Engineer: What surface of the target does this binder cover?

Analyst: The target is a DUF1653 domain-containing protein, and the binder, a nanobody, covers a patch of strands and adjoining loops where hydrophobic and aromatic side chains lie among charged ones. All structures and binding effects here come from computer prediction, not laboratory measurement.

Engineer: The target sequence is: MPPVPGIYRHYKGALYEVLGSAQHSENEETLVVYRALYGEYGLWVRPLAMFTETVEQDGQTRPRFALEKAF

The starting nanobody is: QVQLVESGGGLVQAGGSLRLSCAASGSTSSIYLTGWYRQAPGKERELVAAIRISSGSAYYADSVKGRFTISRDNAKNTVYLQMNSLKPEDTAVYYCAAFARGSTLPYWGQGTQVTVSS

The two are predicted to dock like this:
Amino acid sequence: MPPVPGIYRHYKGALYEVLGSAQHSENEETLVVYRALYGEYGLWVRPLAMFTETVEQDGQTRPRFALEKAF
Amino acid sequence: QVQLVESGGGLVQAGGSLRLSCAASGSTSSIYLTGWYRQAPGKERELVAAIRISSGSAYYADSVKGRFTISRDNAKNTVYLQMNSLKPEDTAVYYCAAFARGSTLPYWGQGTQVTVSS
């Protein structure tokens, strides 16, 4: 399932807004569209699997992007 | 284009309250999210609260949960930040930012100073 729109926290602490998902026109891959809520407020895309994956940090598994507030 | 004007800042004693306003003009129908950021001297600007314009759904930073309330009045194109139980640590310039469809960068207000004295 694509991530719901809302505010997410990256495992390193920074906040992002997920705007939604789009389909890549060339290979049909689902891409999550999201924006940094800090710095230069960049608009980014990332393949769904990479957005929703877990990471290991200090021997613990945690989501790369954790939902803080669903919109 | 969108223009934002903040108002309502000032000097207040610890424990007091202030209400900030962010009035939007211009192409306001494209705004989907408005946030309040704050920046204290020597620190990076941080998101304090944000509201989805269509639904009123709100996000709060942990440091202000329970004390601050963000709300909107879509008829007036205005977003508010009610700040209660203010602490000296809340002292900062407060900025509103509007995120609009069709724009990659947010629109910013000029900022309003909030100073909380002990």
């Amino acid at each position: 399932m694509p991530p719901v729109p809302g505010i997410y926290r990256h495992y390193k602490g920074a906040l992002y807004e997920v705007l939604g998902s789009a389909q890549h026109s060339e290979n049909e891959e689902t891409l999550v569209v999201y924006r940094a809520l800090y710095g230069e407020y960049g608009l980014w895309v990332r393949p769904l699997a990479m957005f929703t994956e877990t990471v290991e940090q200090d021997g613990q598994t945690r989501p790369r992007f954790a939902l803080e507030k669903a919109f | 284009q969108v223009q934002l004007v903040e108002s309502g800042g000032g000097l207040v004693q610890a424990g007091g309250s202030l209400r900030l306003s962010c009035a939007a003009s211009g192409s306001t129908s494209s705004i989907y999210l408005t946030g309040w950021y704050r920046q204290a001297p020597g620190k990076e600007r941080e998101l304090v609260a944000a509201i989805r314009i269509s639904s009123g759904s709100a996000y709060y930073a942990d440091s202000v949960k329970g004390r601050f309330t963000i709300s909107r009045d879509n008829a007036k194109n205005t977003v508010y930040l009610q700040m209660n139980s203010l602490k000296p640590e809340d002292t900062a310039v407060y900025y509103c930012a509007a995120f609009a469809r069709g724009s990659t960068l947010p629109y910013w207000g000029q900022g309003t100073q909030v100073t909380v004295s002990s």

Counting sequentially along each chain, without antibody numbering, what meets what?

Analyst: The binder's CDR1 reaches target Glu17, Leu19 and Phe71. Its CDR2 covers target Ile7, Leu15 and the C-terminal stretch from Glu68 to Phe71. Its CDR3 meets target Arg35, Leu37 and Tyr41, while framework residues Tyr37, Leu47 and Trp108 add contacts around target Leu37 and Tyr41.

Engineer: The first round changes binder Arg52 to Asn and Tyr59 to Trp in CDR2, and Gly102 to Leu in CDR3. What happens?

Analyst: It ranks better and becomes the incumbent, the design that new edits build on and are compared with. Trp59 keeps tyrosine's contacts with target Ile7, Leu15 and Lys69 and hydrogen-bonds to Glu68. Asn52 meets target Phe71 as arginine did, and position 102 stays without a lasting contact. The indole, a broad ring with a hydrogen-bond donor, plausibly suits this mixed patch, but no edit is isolated.

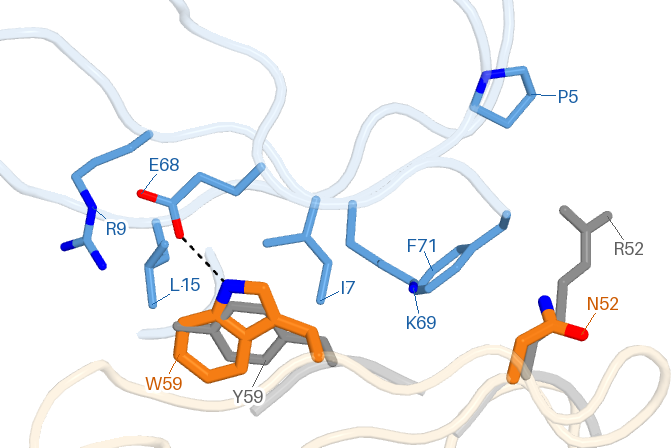
Binder Tyr59 to Trp and Arg52 to Asn near target Ile7, Leu15, Glu68 and Phe71, with old side chains gray, new ones orange and target residues blue. In every panel, a dashed line is a polar contact in that particular model; the discussion ignores those that don't recur across predictions.

Engineer: What about Ser57 to Pro in CDR2, with Thr104 to Ile in CDR3?

Analyst: The pair is predicted to be tolerated, with no real gain, so the incumbent stays. Pro57 still touches target Phe71 but loses serine's hydrogen bond to the Ala70 backbone, which suggests that bond is dispensable. Ile104 keeps a backbone hydrogen bond to target Arg35.

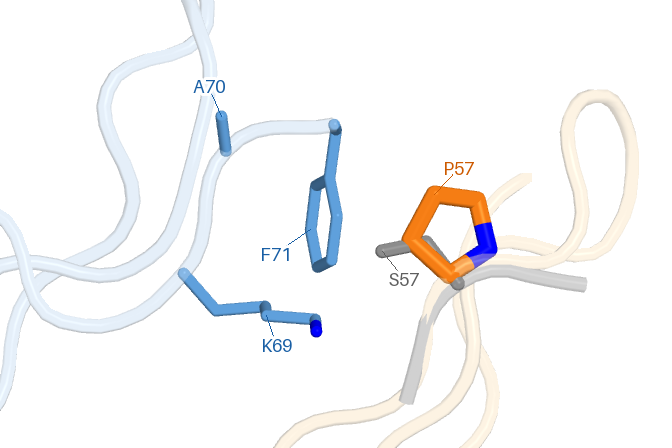
Binder Ser57 to Pro beside target Lys69, Ala70 and Phe71.

Engineer: And Leu33 to Trp in CDR1, Ser57 to Asp, and Phe99 to Pro in CDR3?

Analyst: That ranks worse. Trp33 adds target Glu17 and Leu37 to leucine's Phe71 contact, but Asp57 only grazes Phe71, and Pro99 gives up phenylalanine's packing against target Arg35, Leu37 and Tyr41. Despite some new contacts elsewhere, binder Tyr37 and Leu47 stop packing against target Leu37. Lost hydrophobic cover may outweigh the gains.

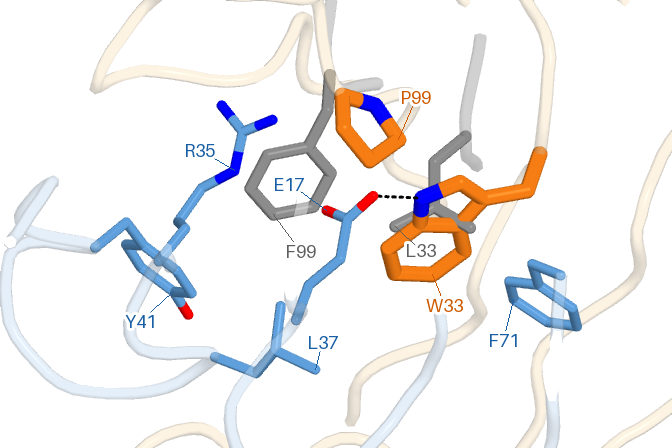
Binder Leu33 to Trp and Phe99 to Pro near target Glu17, Arg35, Leu37, Tyr41 and Phe71.

Engineer: How does Ala50 to Trp, in CDR2, fare alone?

Analyst: It is predicted to be severely damaging. Alanine just brushes target Ile7, and with tryptophan no reliable binding arrangement emerges. There is probably too little room for so large a ring.

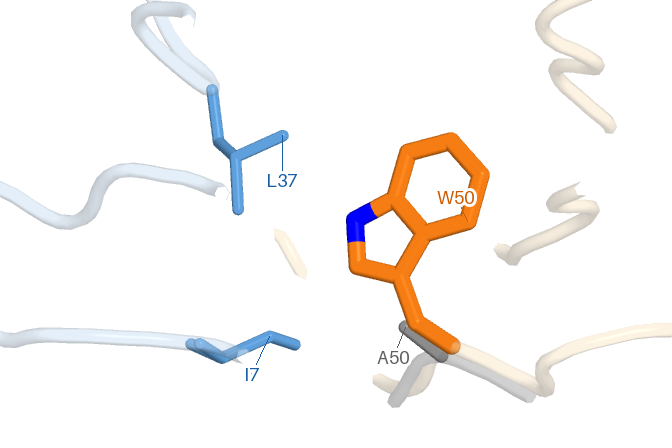
Binder Ala50 to Trp near target Ile7 and Leu37.

Engineer: Suppose Tyr32 goes to Asn and Leu33 to Tyr in CDR1, with Ser103 to Ala in CDR3.

Analyst: The variant is predicted to bind more weakly. Asn32 drops tyrosine's contacts with target Glu17 and Leu19, and Tyr33 takes over hydrogen bonding to Glu17. Ala103 retains a backbone bond to target Arg35. Further off, binder Tyr37 and Leu47 lose their packing with target Leu37, and binder Phe99 with target Tyr41, hinting at a shifted fit.

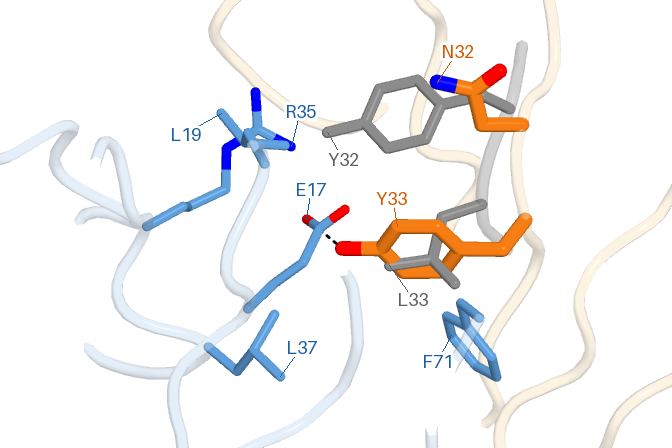
Binder Leu33 to Tyr and Tyr32 to Asn near target Glu17, Leu19 and Phe71.

Engineer: What does Leu33 to Tyr do by itself?

Analyst: It ranks far worse. The ring reaches target Glu17 and Leu37 as well as Phe71, but binder Tyr37 and Phe99 lose their packing with that leucine, and binder Tyr32 leaves target Leu19. As with tryptophan, extra bulk here seems to displace neighbors from useful contacts.

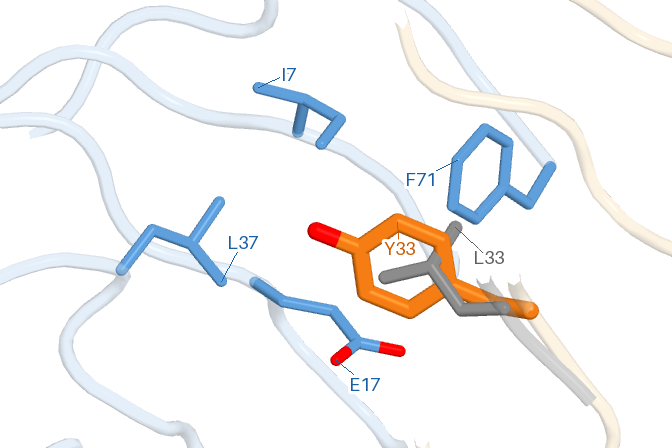
Binder Leu33 to Tyr among target Ile7, Glu17, Leu37 and Phe71.

Engineer: Next door, how about Tyr32 to Lys?

Analyst: This is predicted to be advantageous and is carried forward. Lysine holds no persistent contact, giving up tyrosine's hydrogen bond to target Glu17 and its packing with Glu17 and Leu19. Binder Ala100, however, gains a backbone hydrogen bond to target Arg35. Removing the ring may let CDR3 settle, though the contacts explain this only partly.

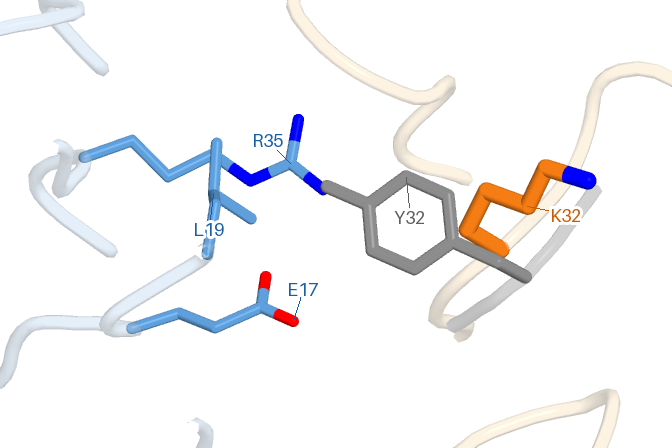
Binder Tyr32 to Lys near target Glu17, Leu19 and Arg35.

Engineer: What follows from Lys32 to Tyr, Ser57 to Asp, and Ala100 to Val in CDR3?

Analyst: Together they are expected to hurt. Tyr32 returns to target Glu17 and Leu19 and hydrogen-bonds to both Glu17 and Arg35, while Val100 loses the backbone bond to Arg35. Asp57 keeps target Phe71 but not the bond to Ala70. The result fits a preference for lysine at 32, without isolating it.

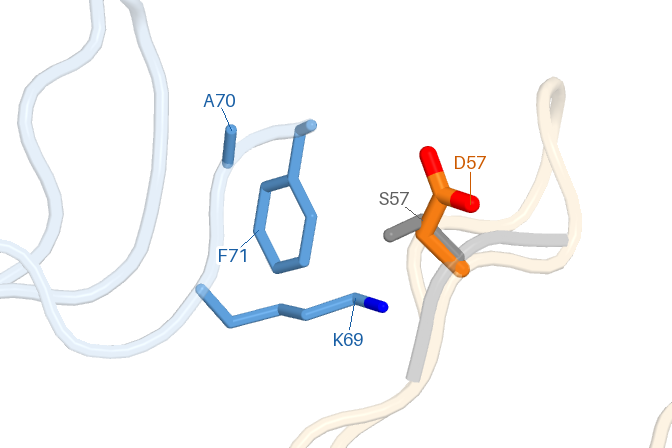
Binder Ser57 to Asp beside target Lys69, Ala70 and Phe71.

Engineer: Take Leu33 to Lys, Trp59 to Ile and Ala100 to Tyr.

Analyst: That ranks far worse, and the complex cannot be modelled with confidence. The edits put a charge where leucine met target Phe71, shrink the ring over target Ile7 and Leu15, and add bulk near target Arg35. Any of these could be responsible.

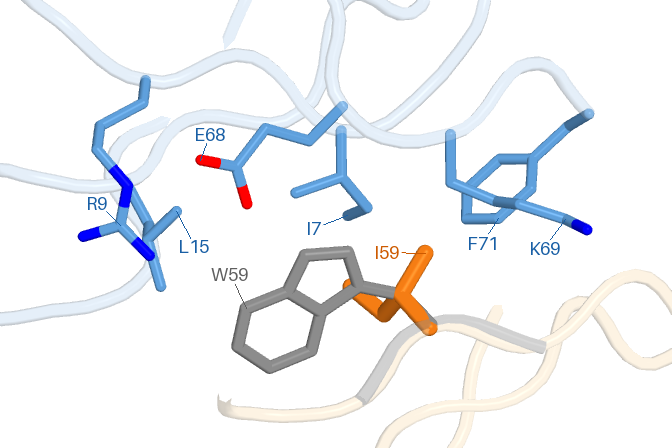
Binder Trp59 to Ile, overlaid on the earlier design's pose, near target Ile7, Leu15, Glu68 and Lys69.

Engineer: And Trp59 to Ile alone?

Analyst: Much weaker binding is predicted. Isoleucine still meets target Ile7 and Lys69 but loses Leu15 and Glu68, hydrogen bond included. A new contact from binder Ser57 to Lys69 does not compensate. Hydrophobicity alone seems insufficient here, without the indole's reach and donor.

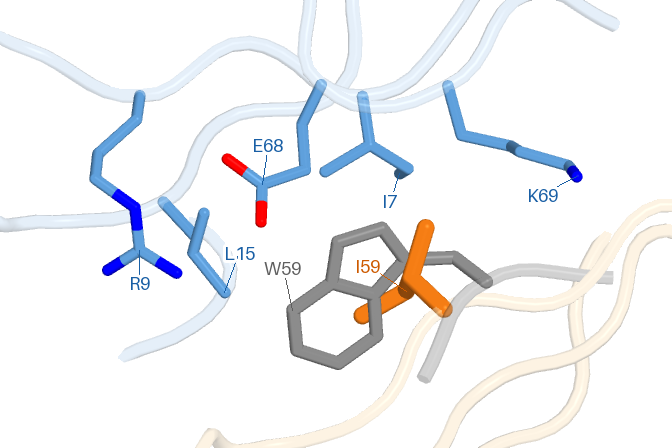
Binder Trp59 to Ile near target Ile7, Leu15, Glu68 and Lys69.

Engineer: How do Asn52 to Leu, Trp59 to Tyr and Leu102 to Gly compare?

Analyst: The combination ranks worse. Leu52 preserves the target Phe71 contact, and Tyr59 covers target Ile7, Leu15 and Lys69 but misses Glu68. Gly102 gives up the faint contacts leucine now makes with target Leu19, Val33, Arg35 and Leu43, and binder Ala100 loses its bond to Arg35. This is consistent with tryptophan being preferred, though the other edits may contribute.

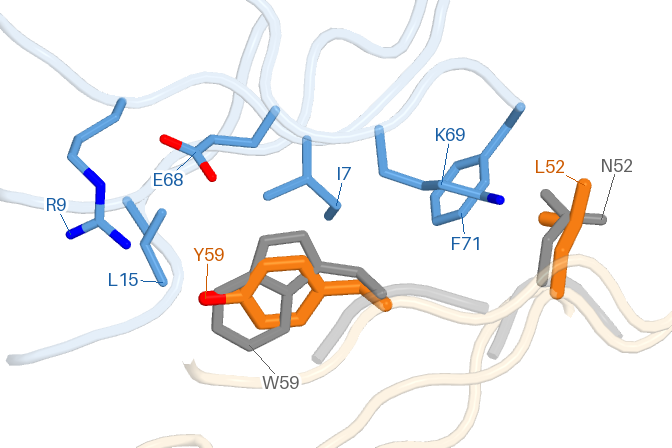
Binder Trp59 to Tyr and Asn52 to Leu near target Ile7, Leu15, Glu68 and Phe71.

Engineer: What of Lys32 to Tyr with Ser103 to Val?

Analyst: Expect that to hurt. Tyr32 again bonds to target Glu17 and Arg35 and lies against Leu19. Binder positions 100 and 103 lose their backbone bonds to Arg35, while Thr104 gains one. Tyrosine may compete with CDR3 for that arginine, though valine could also disturb the loop.

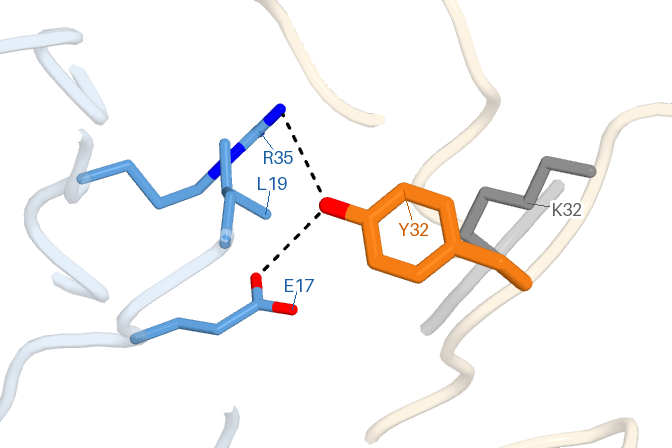
Binder Lys32 to Tyr near target Glu17, Leu19 and Arg35.

Engineer: And Ser57 to Asp with Leu105 to Pro in CDR3?

Analyst: These are expected to help, giving a new incumbent. Asp57 trades the bond to target Ala70 for contact with Lys69, while keeping Phe71. A negative charge may suit that lysine, although no salt bridge appears. Position 105 shifts from grazing target Glu40 to grazing Tyr41, and binder Thr104 now rests against Tyr41, perhaps because proline stiffens the loop. Asp57 also appeared in losing combinations, so the credit remains unresolved.

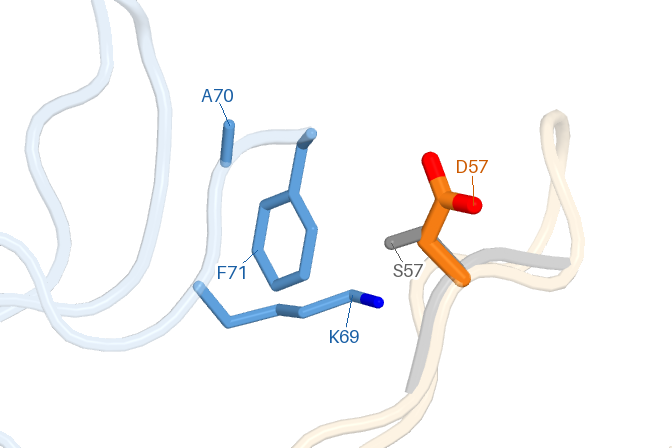
Binder Ser57 to Asp next to target Lys69, Ala70 and Phe71.

Engineer: Does Ser103 to Ala matter on its own?

Analyst: It ranks about the same and is not adopted. Serine in this incumbent only brushes target Arg35, whereas alanine makes a backbone hydrogen bond to it. The hydroxyl appears unnecessary, and the added bond brings no evident benefit.

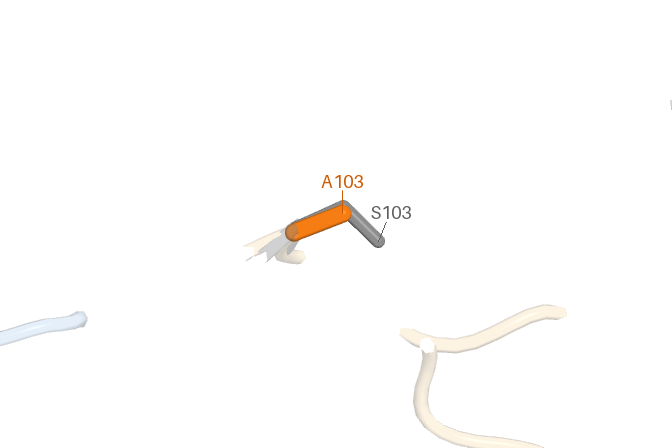
Binder Ser103 to Ala, with no target residue close enough to be drawn.

Engineer: Within CDR3, what about Phe99 to Leu and Arg101 to Pro?

Analyst: The pair is predicted to be damaging. Leu99 keeps target Arg35 but no longer reaches Leu37 or Tyr41, and Pro101 loses the backbone bond arginine was making to Arg35. The missing aromatic ring is a plausible cause, as is proline's constraint on the loop.

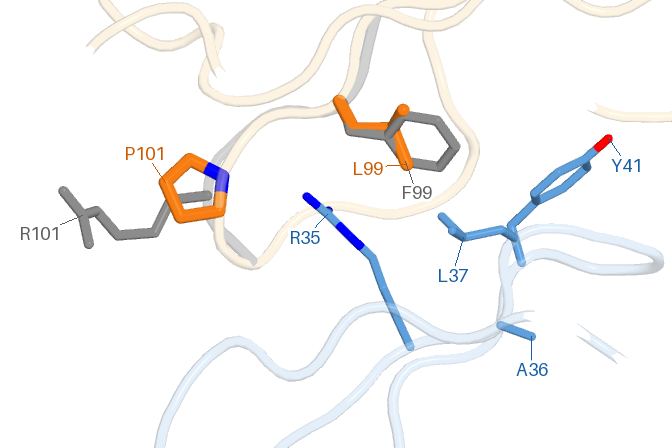
Binder Phe99 to Leu and Arg101 to Pro near target Arg35, Leu37 and Tyr41.

Engineer: How about Asp57 to Met with Arg101 to Ser?

Analyst: Both together are predicted to be tolerated, leaving the incumbent in place. Met57 meets target Lys69 and Phe71 as aspartate does, so a negative charge seems optional. Ser101 drifts out of contact, suggesting that this position's bond to target Arg35 is expendable too.

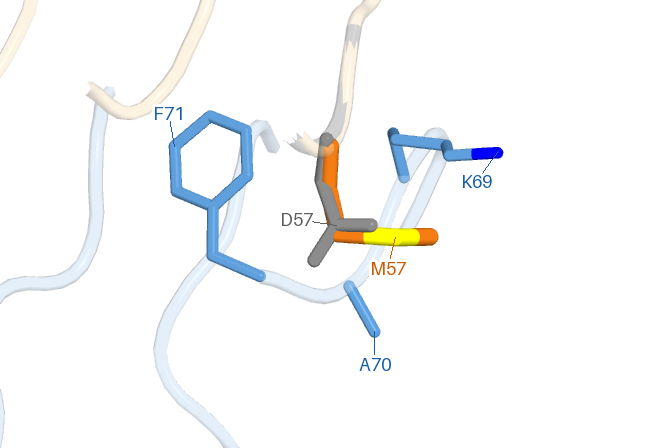
Binder Asp57 to Met beside target Lys69, Ala70 and Phe71.

Engineer: Consider Phe99 to Arg, Arg101 to Trp and Pro105 to Phe.

Analyst: The variant is predicted to bind far more weakly. Arg99 forms a salt bridge with target Glu17, but puts positive charge near Arg35 and abandons Leu37 and Tyr41. Trp101 swaps the Arg35 bond for contact with target Leu19, and Phe105 merely skims Arg35. Binder Tyr37 and Thr104 also lose packing with target Leu37 and Tyr41, respectively. Repulsion and lost packing probably outweigh the salt bridge.

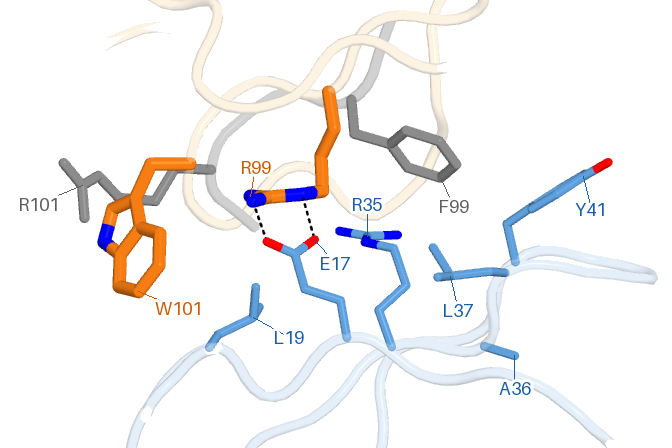
Binder Phe99 to Arg and Arg101 to Trp near target Glu17, Leu19, Arg35, Leu37 and Tyr41.

Engineer: And Thr104 to Ile alone?

Analyst: The ranking is essentially unchanged, so threonine stays. The side chain exchanges target Tyr41 for Leu43, apparently an even trade.

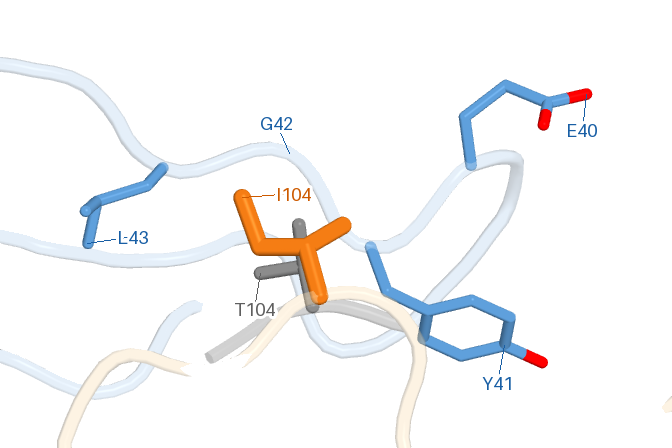
Binder Thr104 to Ile near target Tyr41 and Leu43.

Engineer: Which design is best overall?

Analyst: The incumbent carrying Tyr32 to Lys, Arg52 to Asn, Ser57 to Asp, Tyr59 to Trp, Gly102 to Leu and Leu105 to Pro. It ranks far better than the start, with a confidently predicted interface.

Its sequence is: QVQLVESGGGLVQAGGSLRLSCAASGSTSSIKLTGWYRQAPGKERELVAAINISSGDAWYADSVKGRFTISRDNAKNTVYLQMNSLKPEDTAVYYCAAFARLSTPPYWGQGTQVTVSS

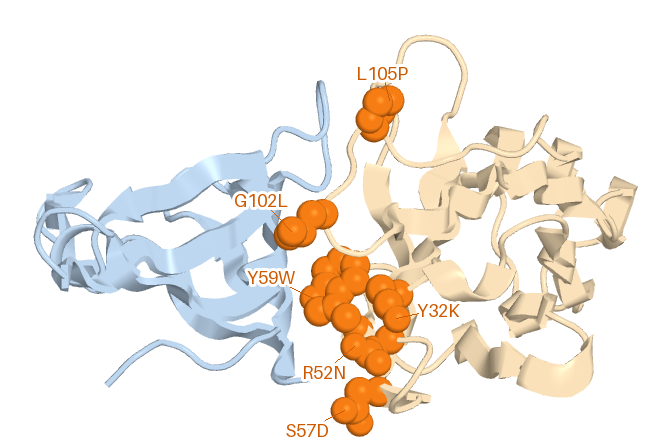
The whole final complex, with the target pale blue, the binder pale orange and side chains that differ from the start as orange spheres.

Engineer: So what does this target want from a binder?

Analyst: The predictions favor aromatic cover on two patches. Binder Trp59 spans target Ile7, Leu15 and Lys69 and hydrogen-bonds to Glu68. Binder Phe99 and Tyr37 cover target Leu37 and Tyr41, supported by binder Leu47, Pro106 and Trp108. Every variant replacing Phe99 ranks worse, though each has other edits too.

They also favor modestly sized leucine at binder position 33 against target Phe71, small alanine at 50, lysine over tyrosine at 32, and a CDR3 backbone that can hydrogen-bond to target Arg35, though no single such bond appears essential. Binder positions 57, 101, 103 and 104 accept some variation.

They disfavor large rings at 33 or 50, shrinking 59, and probably positive charge at 99. New contacts with target Glu17 repeatedly fail to pay when packing around target Leu37 is lost.